Engineer: The target is the TnpV protein from Ruthenibacterium, possibly a single domain of it: MTYTTQNGVRYPDLMLEEPEAAPGKYGLLRLRYLEKSDPGQLNSLLLEGALNSHLAQIDRQVRGQVEQTLERLVQRTRLPDKQTDPLGWAGTMNSLRQQAEETAMELIYGS

The starting design is a 68-residue minibinder: SPEERIFNEIVKIAGLMAGAVESYEEADEYRELLHSIAKYAYEGGAISKDVLEKALSIIDERIEEATQ

Computed backbone of the complex, before any changes:
Amino acid sequence: MTYTTQNGVRYPDLMLEEPEAAPGKYGLLRLRYLEKSDPGQLNSLLLEGALNSHLAQIDRQVRGQVEQTLERLVQRTRLPDKQTDPLGWAGTMNSLRQQAEETAMELIYGS
Amino acid sequence: SPEERIFNEIVKIAGLMAGAVESYEEADEYRELLHSIAKYAYEGGAISKDVLEKALSIIDERIEEATQ
């Protein structure tokens, strides 16, 4: 194994990865999907040392898409008044969040 | 080495998943998933049996610690 030295610090010859972060719930769903439905890709990511960064990237992408989609749905949906109908408001917001998550599921379950 | 890289990835994800455990049901599901991942790498010839057994032991240890 060879090493690369930068700024007086020795590094193994490894590919750079994004900072480590917990994969989050969407990253864990992606991992489950890969294990069940595409174990070849899972093995490739393991061999590349890229599994953790891939899961974290998927989680970030899904969270971003869910947030953007939810904002658009809220703008286009007539919401109950939060002050006079808080249960109706909460129910509608939960429904919109579920819809936003469904649109993002292709990032998790797509090839 | 490729074998060492795979082992390190498995250990890393096990630690991250253990940190995300919030129930015994989740702990059981995550342990089973991690076992399947390690066994697949072994069955495909990417890691030796000795490395597999070491990985499984570490997975179990991390998950058990998360439920304490």
């Amino acid at each position: 194994m060879t090493y690369t030295t930068q700024n007086g610090v020795r590094y193994p010859d490894l590919m750079l990865e994004e900072p480590e972060a917990a994969p989050g719930k969407y990253g864990l769903l992606r991992l489950r999907y890969l294990e069940k439905s595409d174990p070849g890709q899972l093995n490739s990511l393991l061999l590349e040392g890229a599994l953790n960064s891939h899961l974290a990237q998927i989680d970030r992408q899904v969270r971003g898409q869910v947030e953007q989609t939810l904002e658009r749905l809220v703008q286009r949906t007539r919401l109950p008044d939060k002050q006079t109908d808080p249960l109706g408001w909460a129910g509608t917001m939960n429904s919109l969040r579920q819809q936003a998550e469904e649109t993002a599921m292709e990032l998790i379950y797509g090839s | 080495s490729p074998e060492e890289r795979i082992f390190n990835e498995i250990v890393k994800i096990a630690g991250l998943m253990a940190g995300a455990v919030e129930s015994y049901e989740e702990a059981d599901e995550y342990r089973e998933l991690l076992h399947s991942i390690a066994k697949y790498a072994y069955e495909g010839g990417a890691i030796s049996k000795d490395v597999l057994e070491k990985a499984l032991s570490i997975i179990d240890e991390r998950i058990e610690e998360a439920t304490q």

Where do they meet?

Analyst: Two binder helices cover a mostly helical site. The target offers hydrophobic Leu28, Leu31, Leu42, Leu46 and Leu47, polar Glu35, Asn43 and Asn52, and loop residues Glu20 to Pro23 and Gly49. Every structure and binding outcome here is a computational prediction, not a measurement.

Engineer: In the binder's first helix, Glu9 rests against target Gly49 and hydrogen-bonds to Asn52 and the Leu51 backbone. Would Glu9Leu hurt the binder's grip?

Analyst: Yes, it is predicted to weaken binding. No reliable pose emerges, but leucine's side chain cannot hydrogen-bond, which probably explains the loss.

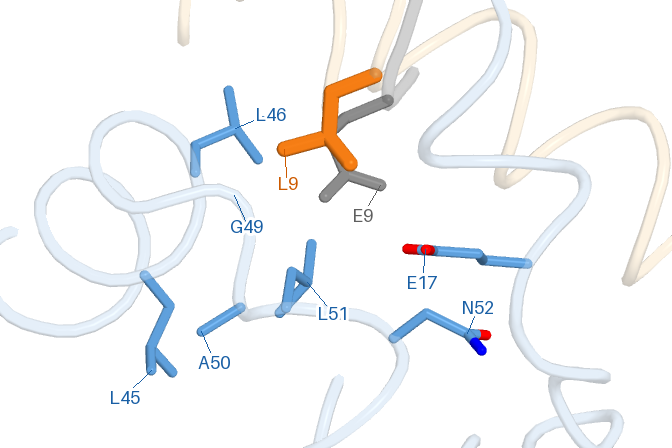
Glu9Leu near target Gly49, Leu51 and Asn52, with the old side chain gray, the new one orange and target residues blue. Throughout, dashed lines are the polar contacts of just the one model drawn; the discussion ignores those that don't recur across predictions.

Engineer: Leu33, in the binder's second helix, touches target Leu31 and Glu35. What does Leu33Tyr do to affinity?

Analyst: It lowers predicted affinity. The binder's placement becomes uncertain; perhaps the ring is too bulky here.

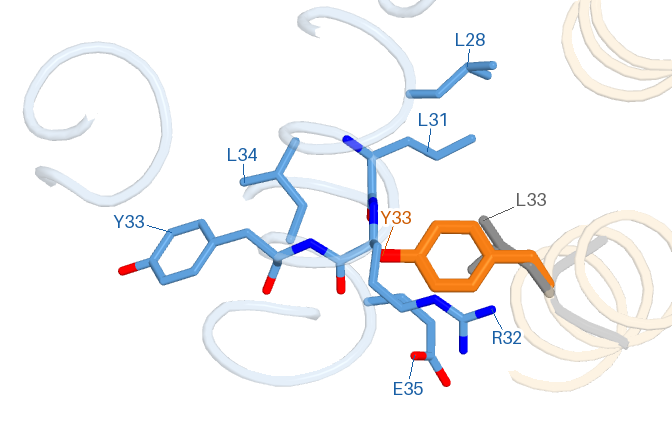
Leu33Tyr, overlaid on the earlier pose, near target Leu31 and Glu35.

Engineer: Binder Ile13, in the first helix, contacts target Pro23, Asn52 and Leu55. Would Ile13Tyr tighten or loosen the grip?

Analyst: Loosen it, the predictions say. They give no dependable contacts, but a long ring with a polar tip may fit poorly in this largely nonpolar spot.

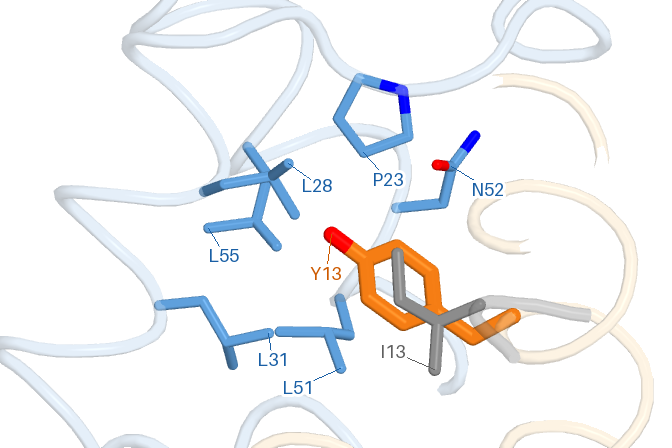
Ile13Tyr near target Pro23, Asn52 and Leu55.

Engineer: Assume Glu9Val and Ile13Trp come together, replacing two neighbors of target Asn52. Is binding predicted to drop?

Analyst: Yes, it is predicted to drop, and the pose is unresolved. Lost hydrogen bonds, added bulk or both could be responsible.

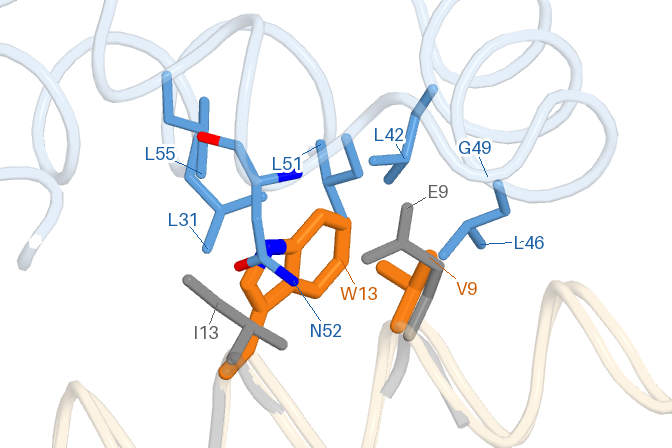
Glu9Val and Ile13Trp, overlaid on the earlier pose, near target Gly49, Leu51 and Asn52.

Engineer: Would Glu9Met, at the contact with target Gly49, Leu51 and Asn52, hurt the grip?

Analyst: Yes, weaker binding is expected, with no clear placement. Methionine offers length and flexibility, so the missing carboxylate is the likely problem.

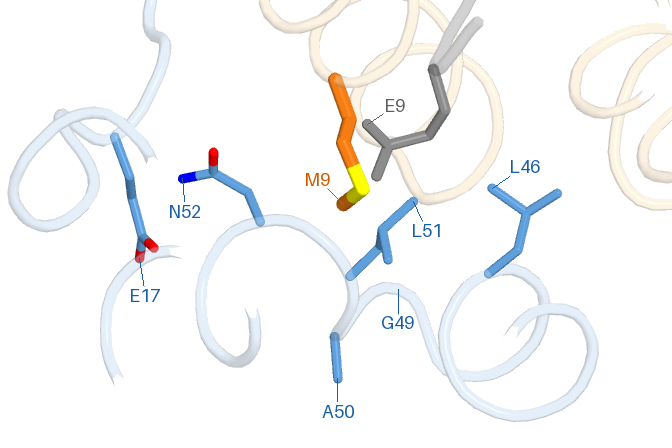
Glu9Met near target Gly49, Leu51 and Asn52.

Engineer: Arg5, early in the binder's first helix, hydrogen-bonds to the target's Leu47 backbone and touches Gly49. What does Arg5Ile do to affinity?

Analyst: It raises predicted affinity, making this the best design so far. Ile5 only grazes target Leu46 through Gly49, so the contacts don't explain the gain.

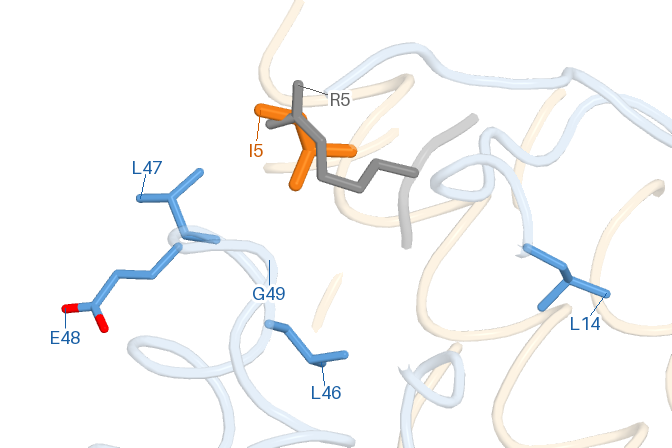
Arg5Ile near target Leu46, Leu47, Glu48 and Gly49.

Engineer: With Ile5 kept, would Val11Ile, at a first-helix position without steady target contact, tighten or loosen the grip?

Analyst: Neither, according to the predictions, so Val11 stays. Ile11 also finds no lasting partner, which probably explains why little changes despite contact shifts elsewhere.

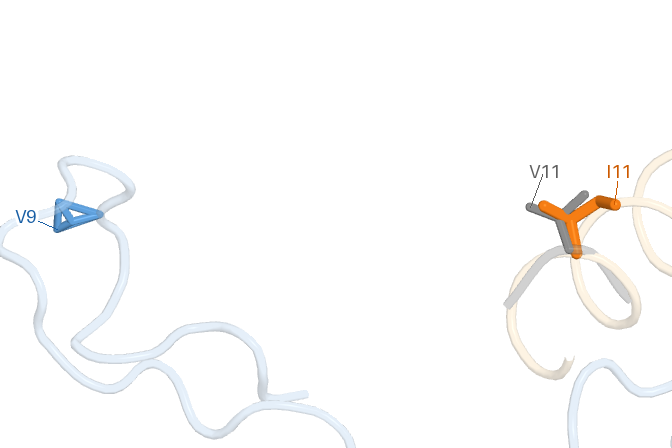
Val11Ile, shown with target Val9.

Engineer: Binder Glu9 now hydrogen-bonds to the target backbone at Leu51 and Asn52, but lies near the like-charged target Glu20. Assume Glu9Tyr is introduced. Is binding predicted to drop?

Analyst: Yes, predicted to drop sharply, with no trustworthy pose. Those backbone bonds seem to matter more than any relief of charge repulsion.

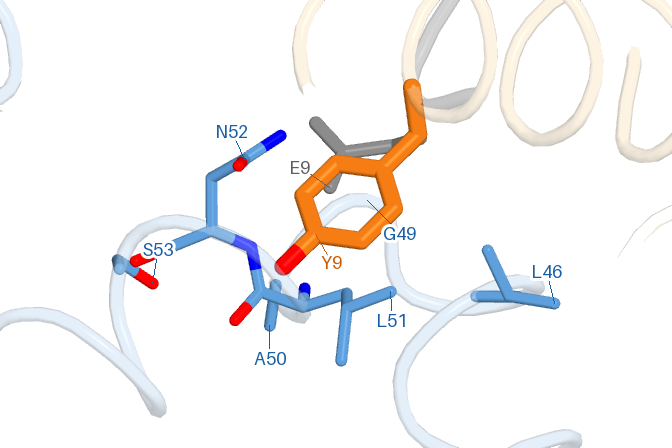
Glu9Tyr, overlaid on the earlier pose, near target Gly49, Leu51 and Asn52.

Engineer: In this design, binder Ile13 touches target Pro23 and Asn52. Would Ile13Tyr hurt the grip here?

Analyst: Yes, modelled binding weakens greatly. The placement is again uncertain, and a loss in both backgrounds suggests that tyrosine fits this position poorly.

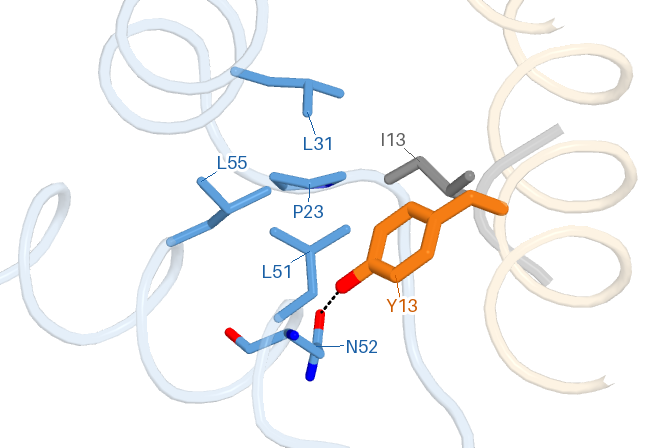
Ile13Tyr near target Pro23, Leu31 and Asn52.

Engineer: Leu16, in the binder's first helix, lies against target Ala22 and Pro23. What does Leu16Asn do to affinity?

Analyst: Nothing meaningful; predicted affinity holds steady, and Leu16 stays. Asn16 keeps both contacts and hydrogen-bonds to target Asn52. The new bond may merely repay the cost of taking an amide out of water.

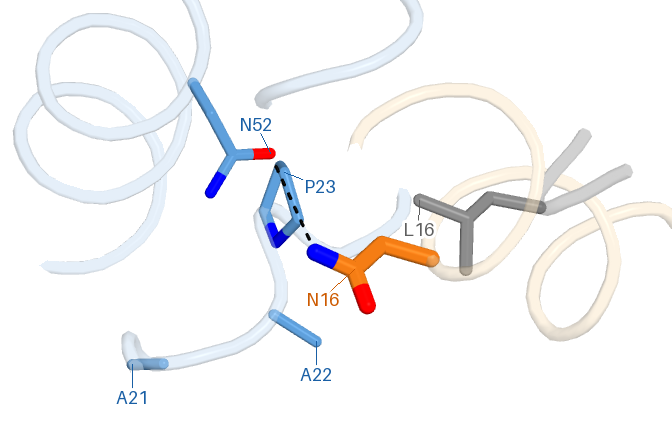
Leu16Asn near target Ala22, Pro23 and Asn52.

Engineer: Binder Ile6, on the same helix, leans on target Leu46 and Leu47. Would Ile6Ala tighten or loosen the grip?

Analyst: Tighten it, in the predictions, so Ala6 joins Ile5 in the best design so far. Alanine still touches both leucines. Binder Glu9 gains a hydrogen bond to target Asn52, binder Ile10 reaches target Leu46, and the backbone of binder Tyr40 bonds to target Asn43, though binder Leu16 leaves target Pro23. A smaller side chain may let the helix settle closer.

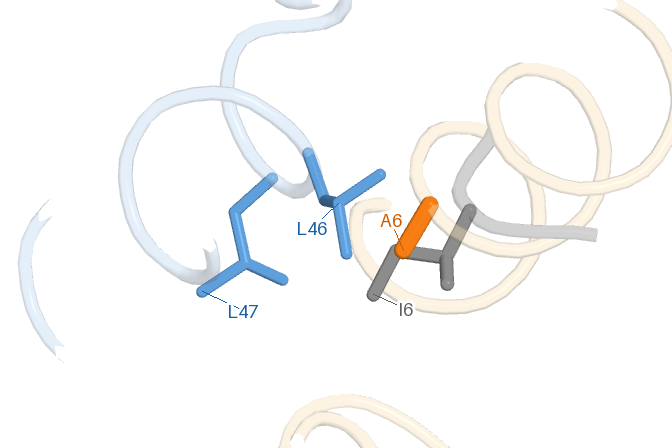
Ile6Ala beside target Leu46 and Leu47.

Engineer: Assume Ile5Arg restores arginine where isoleucine skims target Leu46 through Gly49. Is binding predicted to drop?

Analyst: No, predicted to stay level, and Ile5 is retained. Arg5 regains its bond to the target's Leu47 backbone. Isoleucine's earlier advantage apparently depends on the neighboring residue at binder position 6.

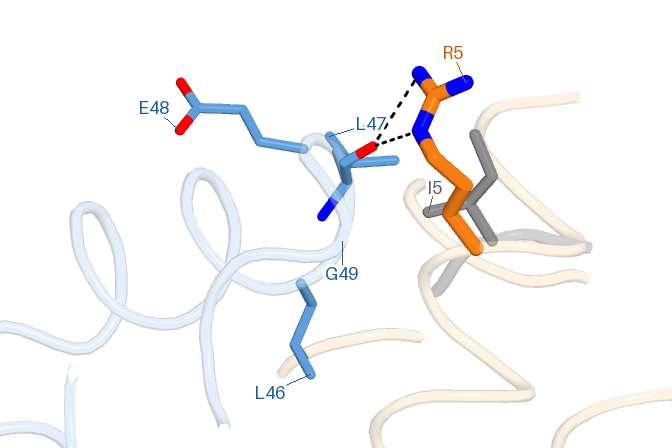
Ile5Arg near target Leu47 and Gly49.

Engineer: Would Glu9Trp, replacing the side chain bonded to target Leu51 and Asn52, hurt the grip?

Analyst: Yes, computed binding is far weaker, and no pose is convincing. An indole presumably cannot replace a carboxylate as an acceptor for backbone NH groups.

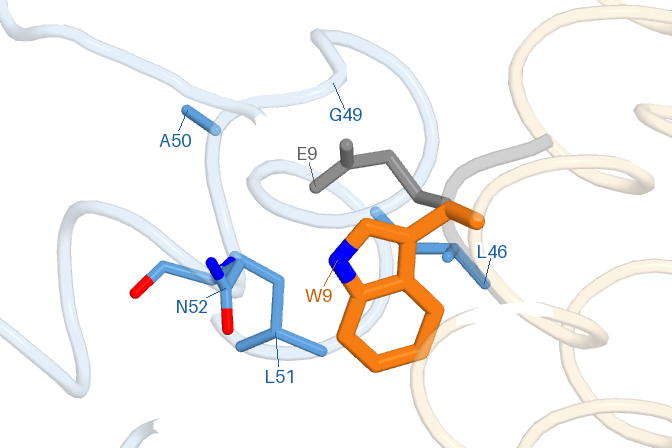
Glu9Trp near target Gly49, Leu51 and Asn52.

Engineer: Binder Ala6 sits against target Leu46 and Leu47. What does Ala6Leu do to affinity?

Analyst: It lowers predicted affinity steeply. The new contacts are uncertain, but leucine may hold the helix away. Even a hydrophobic patch can lack room for a hydrophobic side chain.

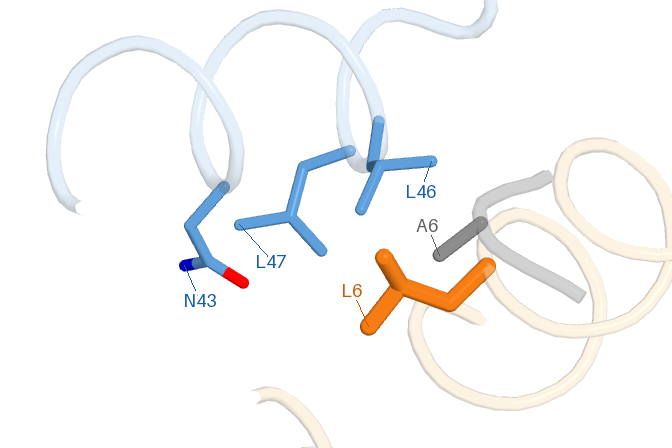
Ala6Leu near target Asn43, Leu46 and Leu47.

Engineer: Farther along that helix, binder Met17 touches target Leu28 and Leu31. Would Met17Gln, paired with Ala6Phe opposite target Leu46 and Leu47, tighten or loosen the grip?

Analyst: It is expected to loosen it. Phe6 keeps both leucine contacts, while Gln17 has no stable partner. Crowding at position 6 or lost hydrophobic packing at 17 could contribute. The drop is smaller than with Ala6Leu, so size alone is an incomplete explanation.

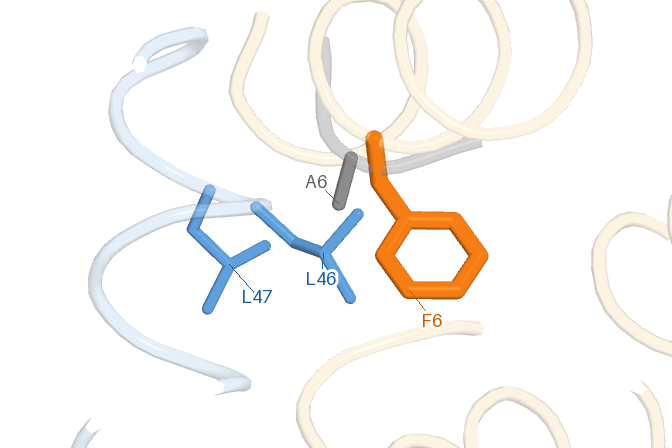
Ala6Phe beside target Leu46 and Leu47.

Engineer: Pro2, at the start of the binder's first helix, just brushes target Leu47. Assume Pro2Ala is introduced. Is binding predicted to drop?

Analyst: No, predicted to stay level, so Pro2 remains. Alanine's contact is equally faint, suggesting a peripheral position.

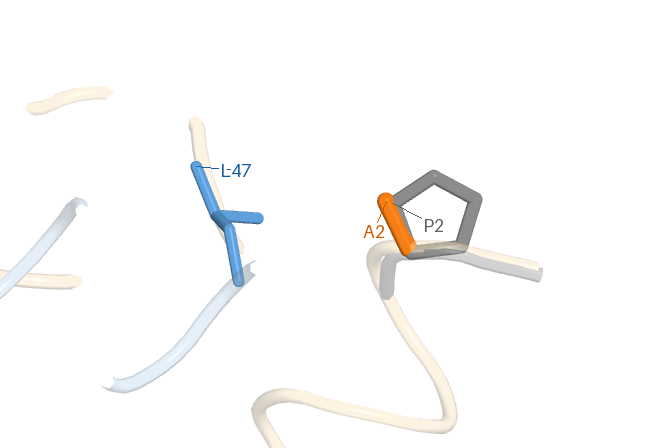
Pro2Ala near target Leu47, with the old binder overlaid on the new pose.

Engineer: In the binder's second helix, Ser36 hydrogen-bonds to target Glu35, and binder Ala41 scarcely reaches target Asn43 and Leu46. Would Ser36Leu with Ala41Gln hurt the grip?

Analyst: Yes, predicted binding weakens severely. Leu36 touches Glu35 without the hydrogen bond, while Gln41 bonds to Asn43 and meets Leu46. Binder Glu9 also loses some of its bonding to target Asn52. The lost bonds may outweigh the gains, but this trial cannot single out either mutation.

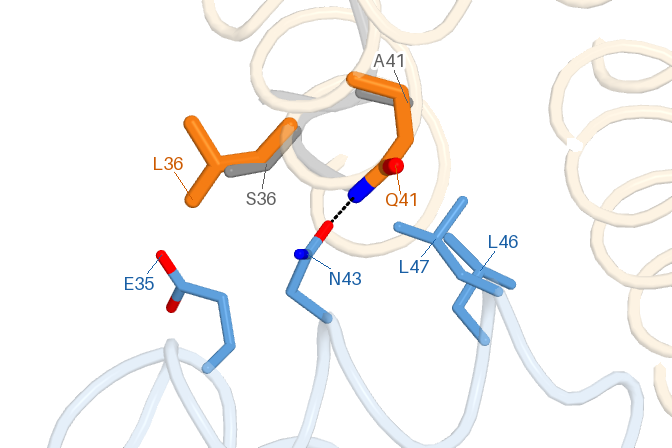
Ser36Leu and Ala41Gln near target Glu35, Asn43 and Leu46, with the old binder overlaid on the new pose.

Engineer: Binder Ile5 has only glancing contact with target Leu46 through Gly49. What does Ile5Val do to affinity?

Analyst: Nothing meaningful; computed affinity holds, and Ile5 stays. Valine grazes the same residues, so the missing carbon probably contributes little.

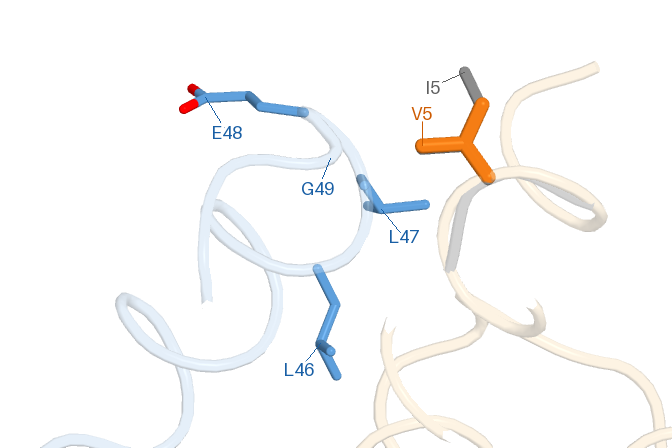
Ile5Val near target Leu46, Leu47, Glu48 and Gly49.

Engineer: Binder Ile13 touches target Pro23 and Asn52. Binder Tyr40, in the second helix, touches target Glu35 and Pro39, and its backbone bonds to Asn43. Would Ile13Leu with Tyr40Ile tighten or loosen the grip?

Analyst: Tighten it, the predictions say, and both mutations are kept. Leu13 now lies against target Leu31. Ile40 preserves tyrosine's contacts and adds target Leu42. Better aliphatic packing against these leucines is plausible, though neither mutation can be credited alone.

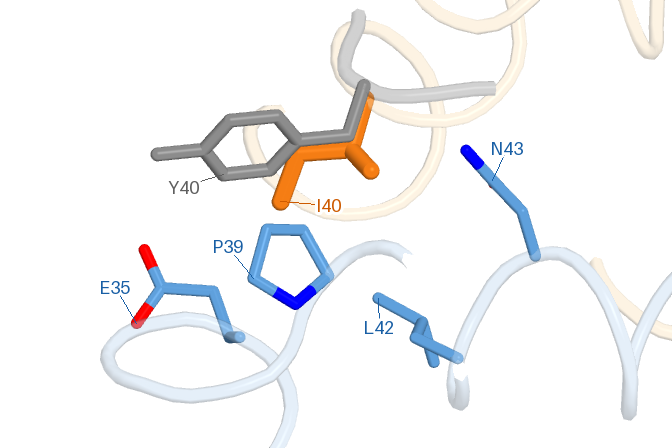
Tyr40Ile near target Glu35, Pro39, Leu42 and Asn43.

Engineer: Which design ranks best overall?

Analyst: The one carrying Arg5Ile, Ile6Ala, Ile13Leu and Tyr40Ile, with a confidently modelled interface and far better predicted binding than the start: SPEEIAFNEIVKLAGLMAGAVESYEEADEYRELLHSIAKIAYEGGAISKDVLEKALSIIDERIEEATQ

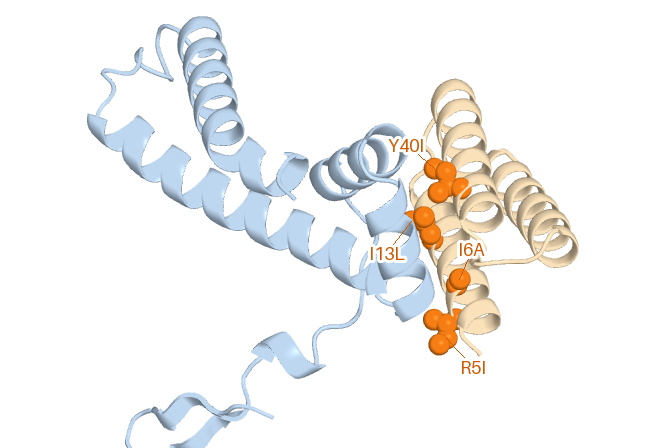
The final complex, with the target pale blue, the binder pale orange and side chains that differ from the start as orange spheres.

Engineer: What does this target want from a binder?

Analyst: The predictions favor a polar anchor beside closely fitted hydrophobic packing. The anchor is binder Glu9, hydrogen-bonded to target Asn52 and the Leu51 and Asn52 backbone. For packing, they favor a small alanine at binder position 6 against target Leu46, and aliphatic Leu13, Leu33 and Ile40 over target Leu31 and Leu42, with Leu13 and Ile40 supported only as a pair.

Binder Met17 against target Leu28 and binder Ser36 bonded to target Glu35 look worth keeping, although each changes only alongside another mutation. Binder Tyr30 and Ile37 add packing, and binder Lys12 and Glu29 form salt bridges with target Glu20 and Arg32, respectively, but no trial tests them.

Binder positions 2, 11 and 16 tolerate the mutations tried, as does 5 once Ala6 is present. The predictions argue against replacing Glu9, putting leucine at 6, or placing large aromatic rings at 13 or 33.